# Designing a nanobody against an AlpA family phage regulatory protein

The starting design is a 122-residue nanobody, and its target is a bacterial AlpA family phage regulatory protein.

Target: MRNRLLRSAVMDQRTPYKRERRRELEKLGLHPPRIMLSARCAVWLEQEVDRWQAALAAGCNESEVRELVGRMVAEREQGKTSA

Starting nanobody: QVQLQESGGGLVQAGGSLRLSCAASGNNYKPIRMGWYRQAPGKEREFVAGIDAVGSTTYADSVKGRFTISRDNAKNTVYLQMNSLKPEDTAVYYCAVMAILDEETLEYRTYWGQGTQVTVSS

Backbone model:
Amino acid sequence: MRNRLLRSAVMDQRTPYKRERRRELEKLGLHPPRIMLSARCAVWLEQEVDRWQAALAAGCNESEVRELVGRMVAEREQGKTSA
Amino acid sequence: QVQLQESGGGLVQAGGSLRLSCAASGNNYKPIRMGWYRQAPGKEREFVAGIDAVGSTTYADSVKGRFTISRDNAKNTVYLQMNSLKPEDTAVYYCAVMAILDEETLEYRTYWGQGTQVTVSS
Repeated sequence: MRNRLLRSAVMDQRTPYKRERRRELEKLGLHPPRIMLSARCAVWLEQEVDRWQAALAAGCNESEVRELVGRMVAEREQGKTSA
Repeated sequence: QVQLQESGGGLVQAGGSLRLSCAASGNNYKPIRMGWYRQAPGKEREFVAGIDAVGSTTYADSVKGRFTISRDNAKNTVYLQMNSLKPEDTAVYYCAVMAILDEETLEYRTYWGQGTQVTVSS
């Protein structure tokens, strides 16, 4: 399984949301949370973004998306996807 | 190849303190997140504390206010200061490091230490 990080430019290409809207969705628990490489460089786990995009394409509502993102955070805290 | 070596574990009475260290060695990697997990007998491994490349920290609710994570980037070392220890903190503590292997492709890998035992007696 390939483990890759996505930069903001790739996120811009993959989603209809602008960067500021993505930041707000992250705060609301409706978007995979970022990982900071530096003060000005955010990245996202490709596997999480893939799951999130699939949920949006399937027509999941906000409650379903929030549950999915919550599971992603829990998986990170169990050491399944990141430290 | 990256290797992680935890140290600082041991036996301590409740209310006491311990400081765990995790030194990373190896080449061709760039750490971006470092953290501590723990596993008590018969339980799943659980997150304890994490710190990212800019120093932002996250803690499990069970340790907030008692544990402090820090890192020394020059030494590739992450620390866990554990104060006000409780018997419930008894576990094997594992260091984990998420690192970029290639800055162009952003391929990453998570590395795990072998663990250090922390035992808190009442």

Nothing here is measured in a laboratory: the structures are computed, and each effect is judged from the predicted interface. Numbering is sequential along each chain rather than by an antibody scheme.

The nanobody's CDR3 runs alongside a target strand, with L106 and Y108 making backbone hydrogen bonds to target L5 and N3. CDR1 and CDR2 cover target I35 to S38. Framework residues Y37, F47 and W112 meet target R76 to G79, where a helix gives way to the C-terminal tail. Each trial makes substitutions in the template, meaning the best nanobody so far.

## 1. R33->K and E107->G

R33 in CDR1 rests against target I35, while E107 in CDR3 only grazes target N3 and R4. The pair is predicted to be neutral, and the template stays. K33 finds no lasting partner, and G107 remains marginal. Neither original side chain seems essential at this stage.

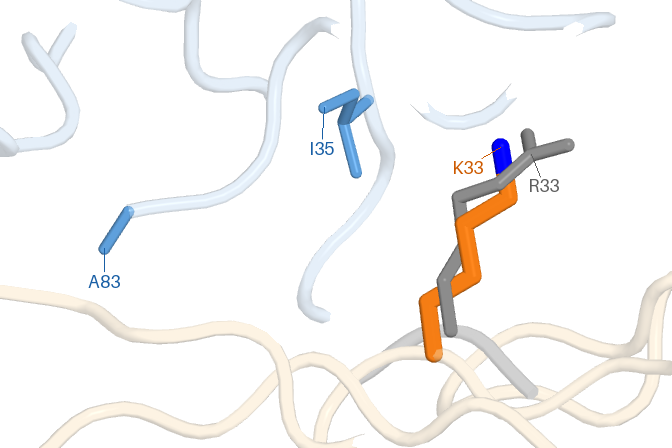
R33->K is shown near target I35 and A83, with the old side chain gray, the new one orange and target residues blue. Each close-up shows one of several predicted models, with close polar atoms joined by dashes; some don't hold up in repeat predictions, and the text doesn't count them.

## 2. D52->Q and T110->S

D52 in CDR2 brushes target M36, and T110 in CDR3 brushes target S82. Predicted binding is essentially unchanged, so neither substitution is kept. Q52 stays peripheral and S110 settles against target A83, while the binder's Y37 loses its hydrogen bond to the target R76 backbone. Small gains and losses may cancel.

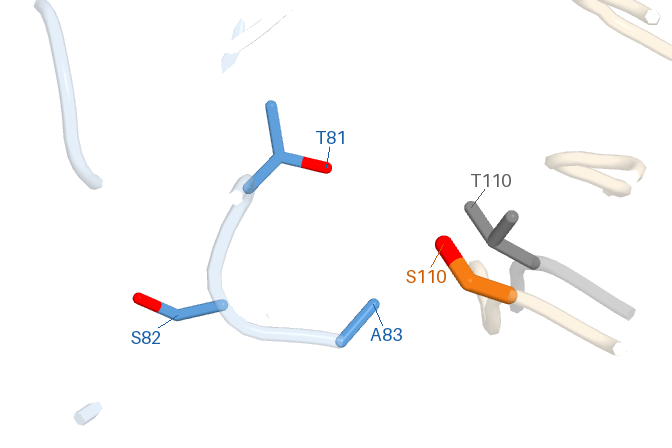
T110->S is shown with target T81, S82 and A83.

## 3. T105->D and T110->Y

These CDR3 threonines make only glancing contact, T105 with target R4 and T110 with target S82. The substitutions are predicted to be harmless but bring no gain, leaving the template in place. D105 forms a salt bridge with target R2, and Y110 leans on target T81. An exposed salt bridge may add little because water already solvates both charges well.

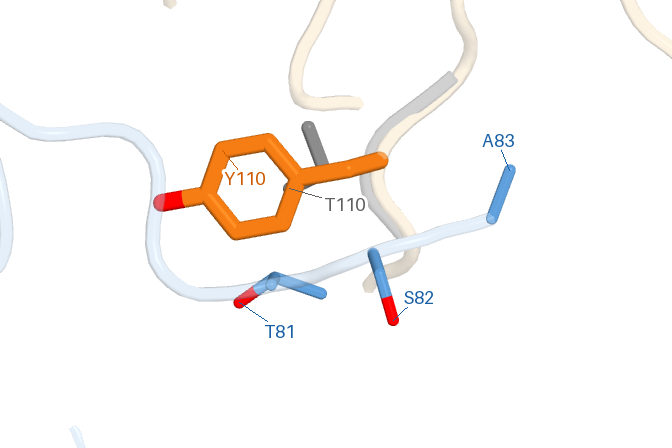
T110->Y appears beside target T81, S82 and A83.

## 4. T105->A and Y108->V

T105 is at the fringe of target R4. Y108, besides its backbone bond to target N3, lies against target N3, R4, L5 and L45. The variant is predicted to bind worse and is set aside. It cannot be placed reliably on the target, so its contacts are unknown. Losing the broad ring at 108 is the likelier cause, although both residues change together.

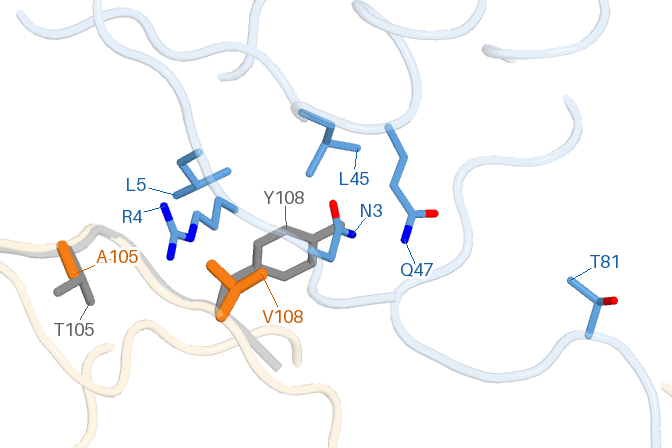
Y108->V and T105->A are shown with target N3, R4, L5 and L45.

## 5. D52->F and T110->N

D52 and T110 have only a slight hold on target M36 and S82, respectively. Together these substitutions are predicted to improve binding greatly, and the variant becomes the template.

F52 lies against target I35 and M36, giving hydrophobic side chains a nonpolar partner. N110 hydrogen-bonds to the backbone of target T81 and A83, as its amide is well suited to do. Elsewhere in the binder, R33 gains a hydrogen bond to target S82 and R45 gains one to the target Q78 backbone, though A53 and I100 lose contact with target L37. Better hydrophobic cover and a better-held tail could both contribute.

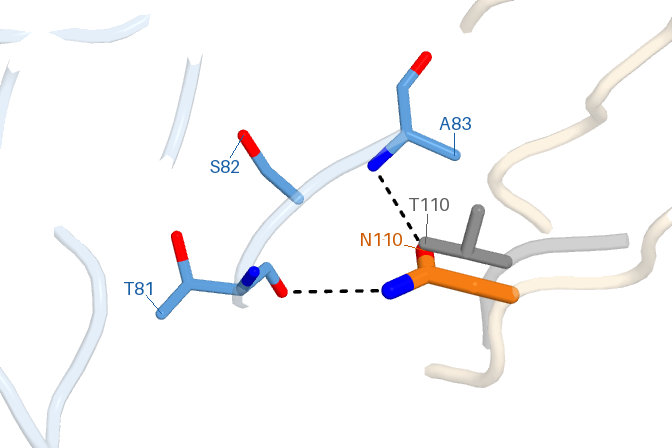
T110->N is drawn with target T81, S82 and A83.

## 6. F52->D, E103->D and N110->Y

F52 covers target I35 and M36, E103 in CDR3 skims target R7, and N110 holds the tail backbone. This combination is expected to hurt considerably and is dropped. D52 only brushes target M36, and D103 remains marginal. Y110 hydrogen-bonds to target T81, but the asparagine's backbone bonds disappear, as do bonds from the binder's R33 and Y37 to the tail. Undoing both earlier gains probably explains the loss.

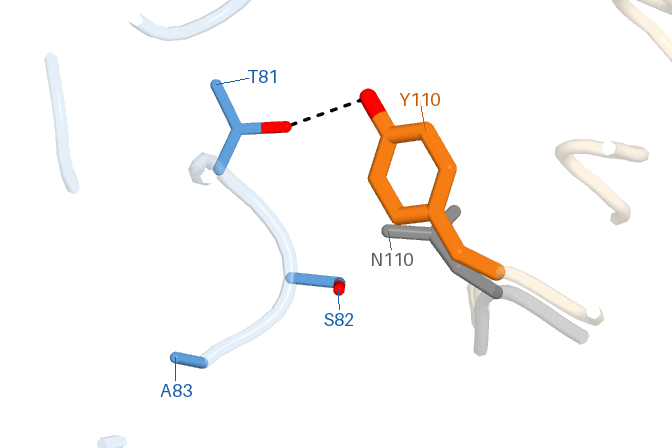
N110->Y is shown alongside target T81, S82 and A83.

## 7. L106->F and Y108->L

Both residues pair with the target strand. L106 also touches target L5 and R7, while Y108 covers target N3 to L5 and L45 and now hydrogen-bonds to target Q47 and the T81 backbone. The substitutions are predicted to be strongly deleterious, and the template is retained. No dependable bound arrangement emerges. A ring may crowd position 106, leucine may underfill position 108, or both.

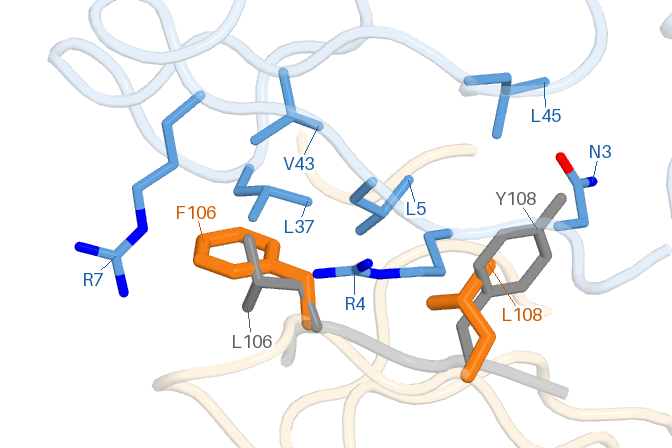
Y108->L and L106->F are shown with target residues including N3, L5, R7 and L45.

## 8. F52->W and N110->H

F52 contacts target I35 and M36, and N110 bonds to the backbone of target T81 and A83. The variant is predicted to bind about as well as the template and is not adopted. The pose shifts, leaving W52 against target I35 and H110 against target G79. The binder's R33 and Y37 trade their tail hydrogen bonds for bonds to the backbone of target R76 and E77. This alternative grip may compensate, suggesting that the N110 arrangement is not the only workable one.

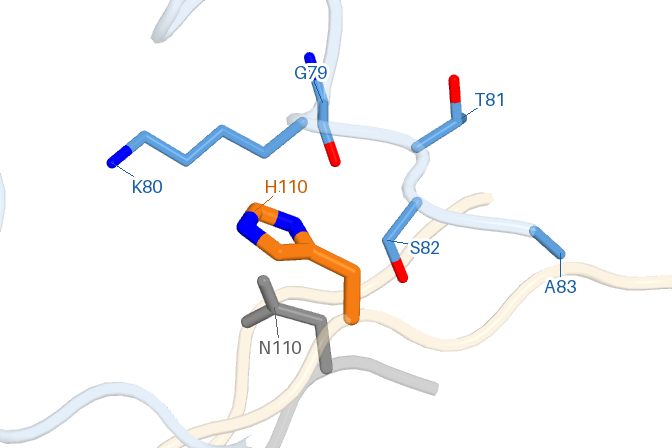
N110->H is shown with target G79 through A83.

## 9. R33->H and V97->L

R33 hydrogen-bonds to target S82 and the A83 backbone, while V97 at the base of CDR3 grazes target A83. The pair is predicted to impair binding and is not carried forward. Neither new residue keeps a consistent contact, and the binder's Y37 loses its hold on target S82 and A83. Histidine may be too short to reach the tail, whose contacts have changed since trial 1, but L97 could also disturb it.

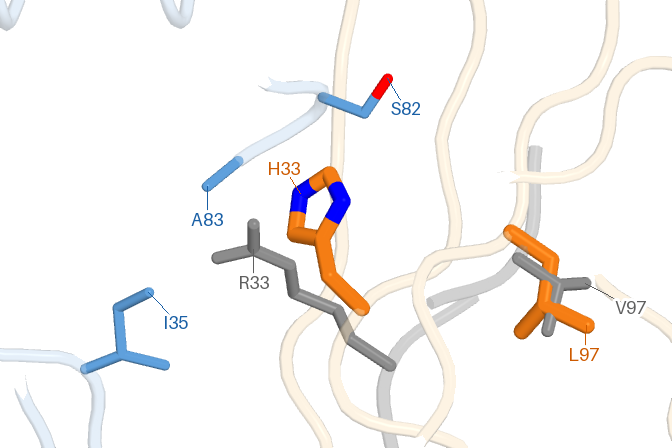
R33->H and V97->L appear with target I35, S82 and A83.

## 10. I32->F and Y108->W

I32 in CDR1 touches target L37, and Y108 lies along the target strand with hydrogen bonds to target N3, Q47 and T81. Predicted binding is much worse, so the template stands. Yet F32 reaches target L5, I35 and L37, and W108 keeps the strand contacts and adds a bond to the target R4 backbone. The bonds from 108 to target Q47 and T81 vanish, as do those from the binder's R33 and Y37 to the tail. The added bulk may displace the tail despite good local packing.

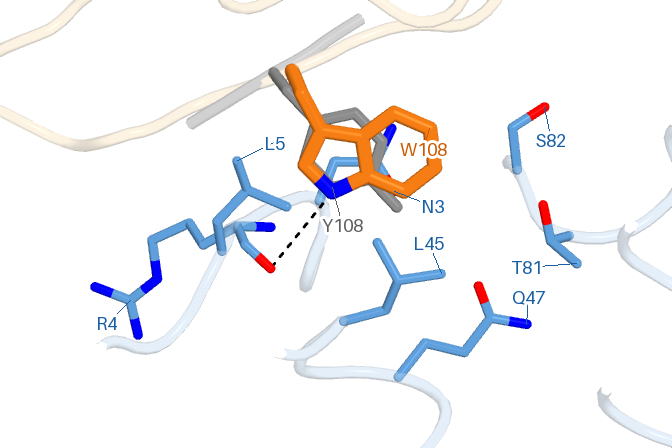
Y108->W is shown among target N3, R4, L5, L45, Q47 and T81.

## 11. I100->W and Y108->F

I100 in CDR3 only skims target L5. Y108 covers the target strand and L45, and also bonds to target Q47 and T81. These substitutions are expected to help, and both enter the template.

W100 spreads over target L5 and L37, while the binder's I32 loses contact with that L37. F108 preserves the ring packing and the backbone bond to target N3 but gives up the bonds to Q47 and T81. The indole plausibly covers the leucines better, and the tyrosine hydroxyl appears dispensable, though the two effects cannot be separated.

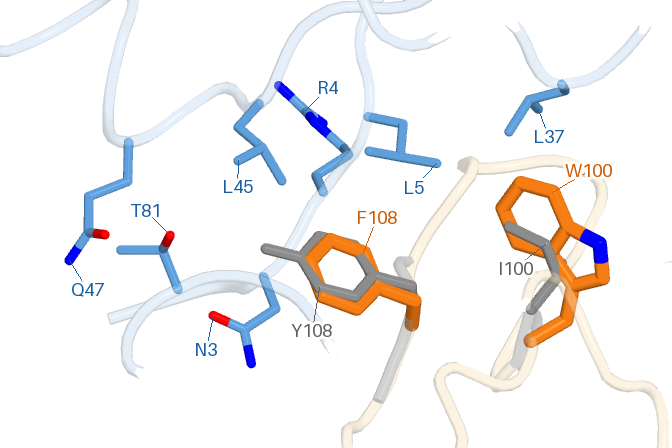
Y108->F and I100->W are drawn with target residues including N3, L5, L37 and L45.

## 12. R33->L and F108->L

R33 now merely brushes target A83, whereas F108 lies against target N3, R4, L5 and L45. The pair is predicted to be very harmful and is discarded. The modelling finds no convincing placement. Since this is another loss with an aliphatic residue at 108, the missing ring is the main suspect.

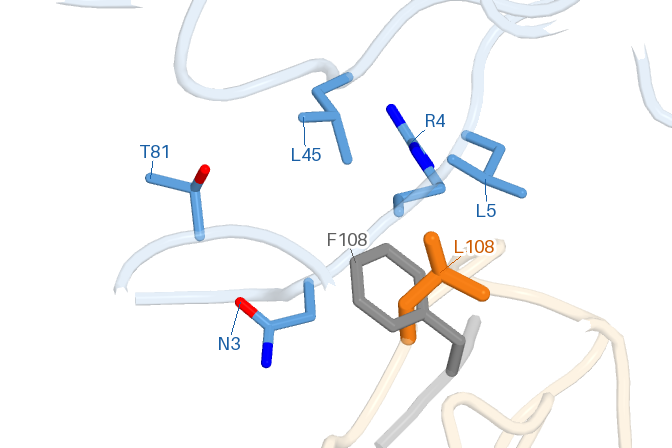
F108->L is shown near target N3, R4, L5 and L45, with the variant laid onto the template's pose.

## 13. F52->W and F108->Y

F52 sits against target I35 and L37, and F108 against the target strand and L45. This variant is predicted to bind far worse, so both phenylalanines stay. W52 touches target I35 and R76, and Y108 regains its bond to the target T81 backbone. Meanwhile the binder's Y37, R45 and F47 lose hydrogen bonds to the backbone of target S82, Q78 and E77, respectively.

W52 and Y108 were tolerated together in trial 8, so context evidently matters. With W100 and N110 present, the larger ring at 52 may disrupt the framework's grip without the same compensation.

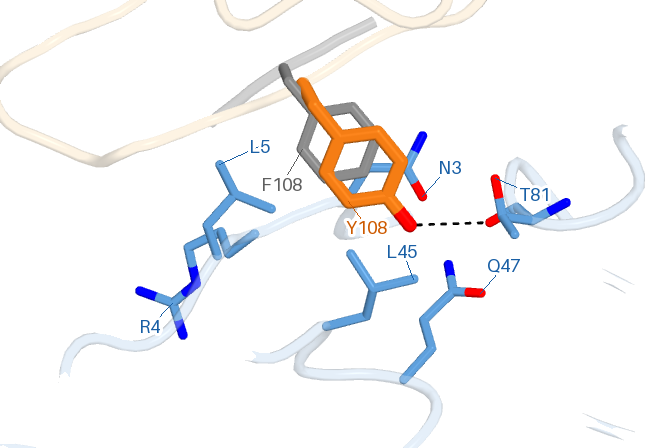
F108->Y is shown with target N3, R4, L5, L45 and T81.

## 14. K30->R, E107->D and R109->S

K30 in CDR1 and R109 in CDR3 have no persistent target partner, while E107 now forms a salt bridge with target R2. The set is predicted to be beneficial, and all three substitutions join the template. D107 pairs with target R4 instead, S109 grazes target N3, and R30 stays out of contact. The shorter acid may suit target R4, and removing the binder's R109 may ease repulsion near this arginine-rich segment. No single substitution can be credited.

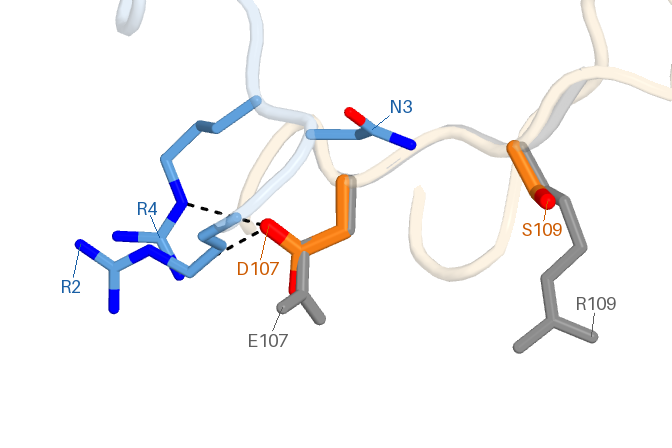
E107->D and R109->S appear with target R2, N3 and R4.

## 15. M98->L and D107->W

M98 in CDR3 touches target L5, S82 and A83, and D107 pairs with target R4. The substitutions are predicted to impair binding severely and are rejected. The resulting complex is too uncertain to read contacts from. Branched leucine may fit poorly where flexible methionine spans strand and tail, and tryptophan replaces a complementary charge with bulk.

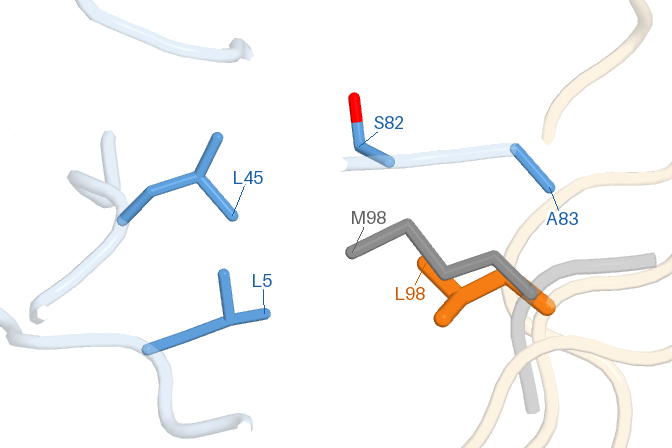
M98->L is shown with target L5, L45, S82 and A83, the variant being laid onto the template's pose.

## 16. T105->Y and L106->W

T105 lightly touches target R4 and L5. L106 makes its backbone bond to target L5 and rests against target L5 and R7. The pair is expected to hurt badly, and the template is unchanged. Again, no trustworthy bound structure results. As in trial 7, a ring at 106 may obstruct strand pairing, although neither trial changes that position alone.

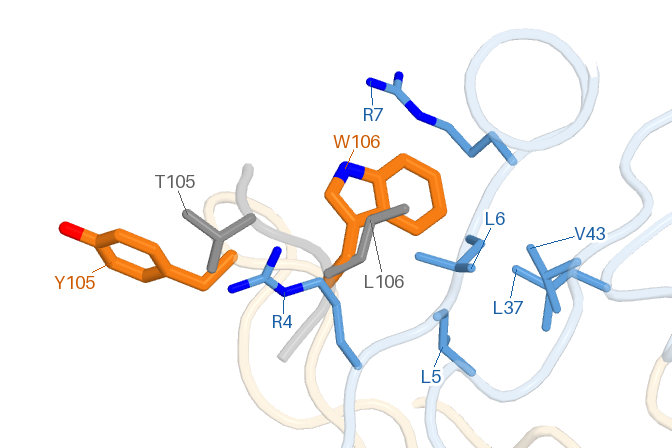
L106->W and T105->Y are drawn with target R4, L5, L6 and R7.

## What this target wants from a binder

The best design comes from trial 14 and carries K30->R, D52->F, I100->W, E107->D, Y108->F, R109->S and T110->N. It is predicted to bind far better than the starting nanobody, with a confidently modelled interface.

Final nanobody: QVQLQESGGGLVQAGGSLRLSCAASGNNYRPIRMGWYRQAPGKEREFVAGIFAVGSTTYADSVKGRFTISRDNAKNTVYLQMNSLKPEDTAVYYCAVMAWLDEETLDFSNYWGQGTQVTVSS

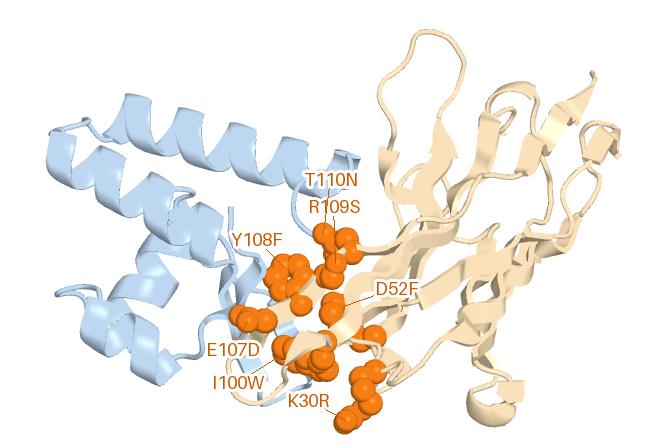
The whole final complex is shown with the target pale blue, the binder pale orange and side chains that differ from the start as orange spheres.

The predictions favor a CDR3 that pairs with target N3 and L5 through its backbone, with leucine at binder position 106 and a six-membered aromatic ring at 108. Beside this, they favor hydrophobic cover for target L5, I35 and L37, supplied by the binder's F52, M98 and W100. An acid at binder position 107, without a positive charge at 109, appears to suit the nearby target arginines.

Target E77 to A83 offers mainly backbone hydrogen bonds. In the best design these are taken up by the amide of binder N110 and by framework residues Y37, R45 and F47.

The predictions argue against aliphatic residues or tryptophan at binder position 108, aromatic rings at 106, and tryptophan at 52 once W100 is present. They also discourage changing M98 and D107 together. Because every trial combines substitutions, these preferences are inferences, and extra local contacts are worth little if they loosen the rest of the modelled interface.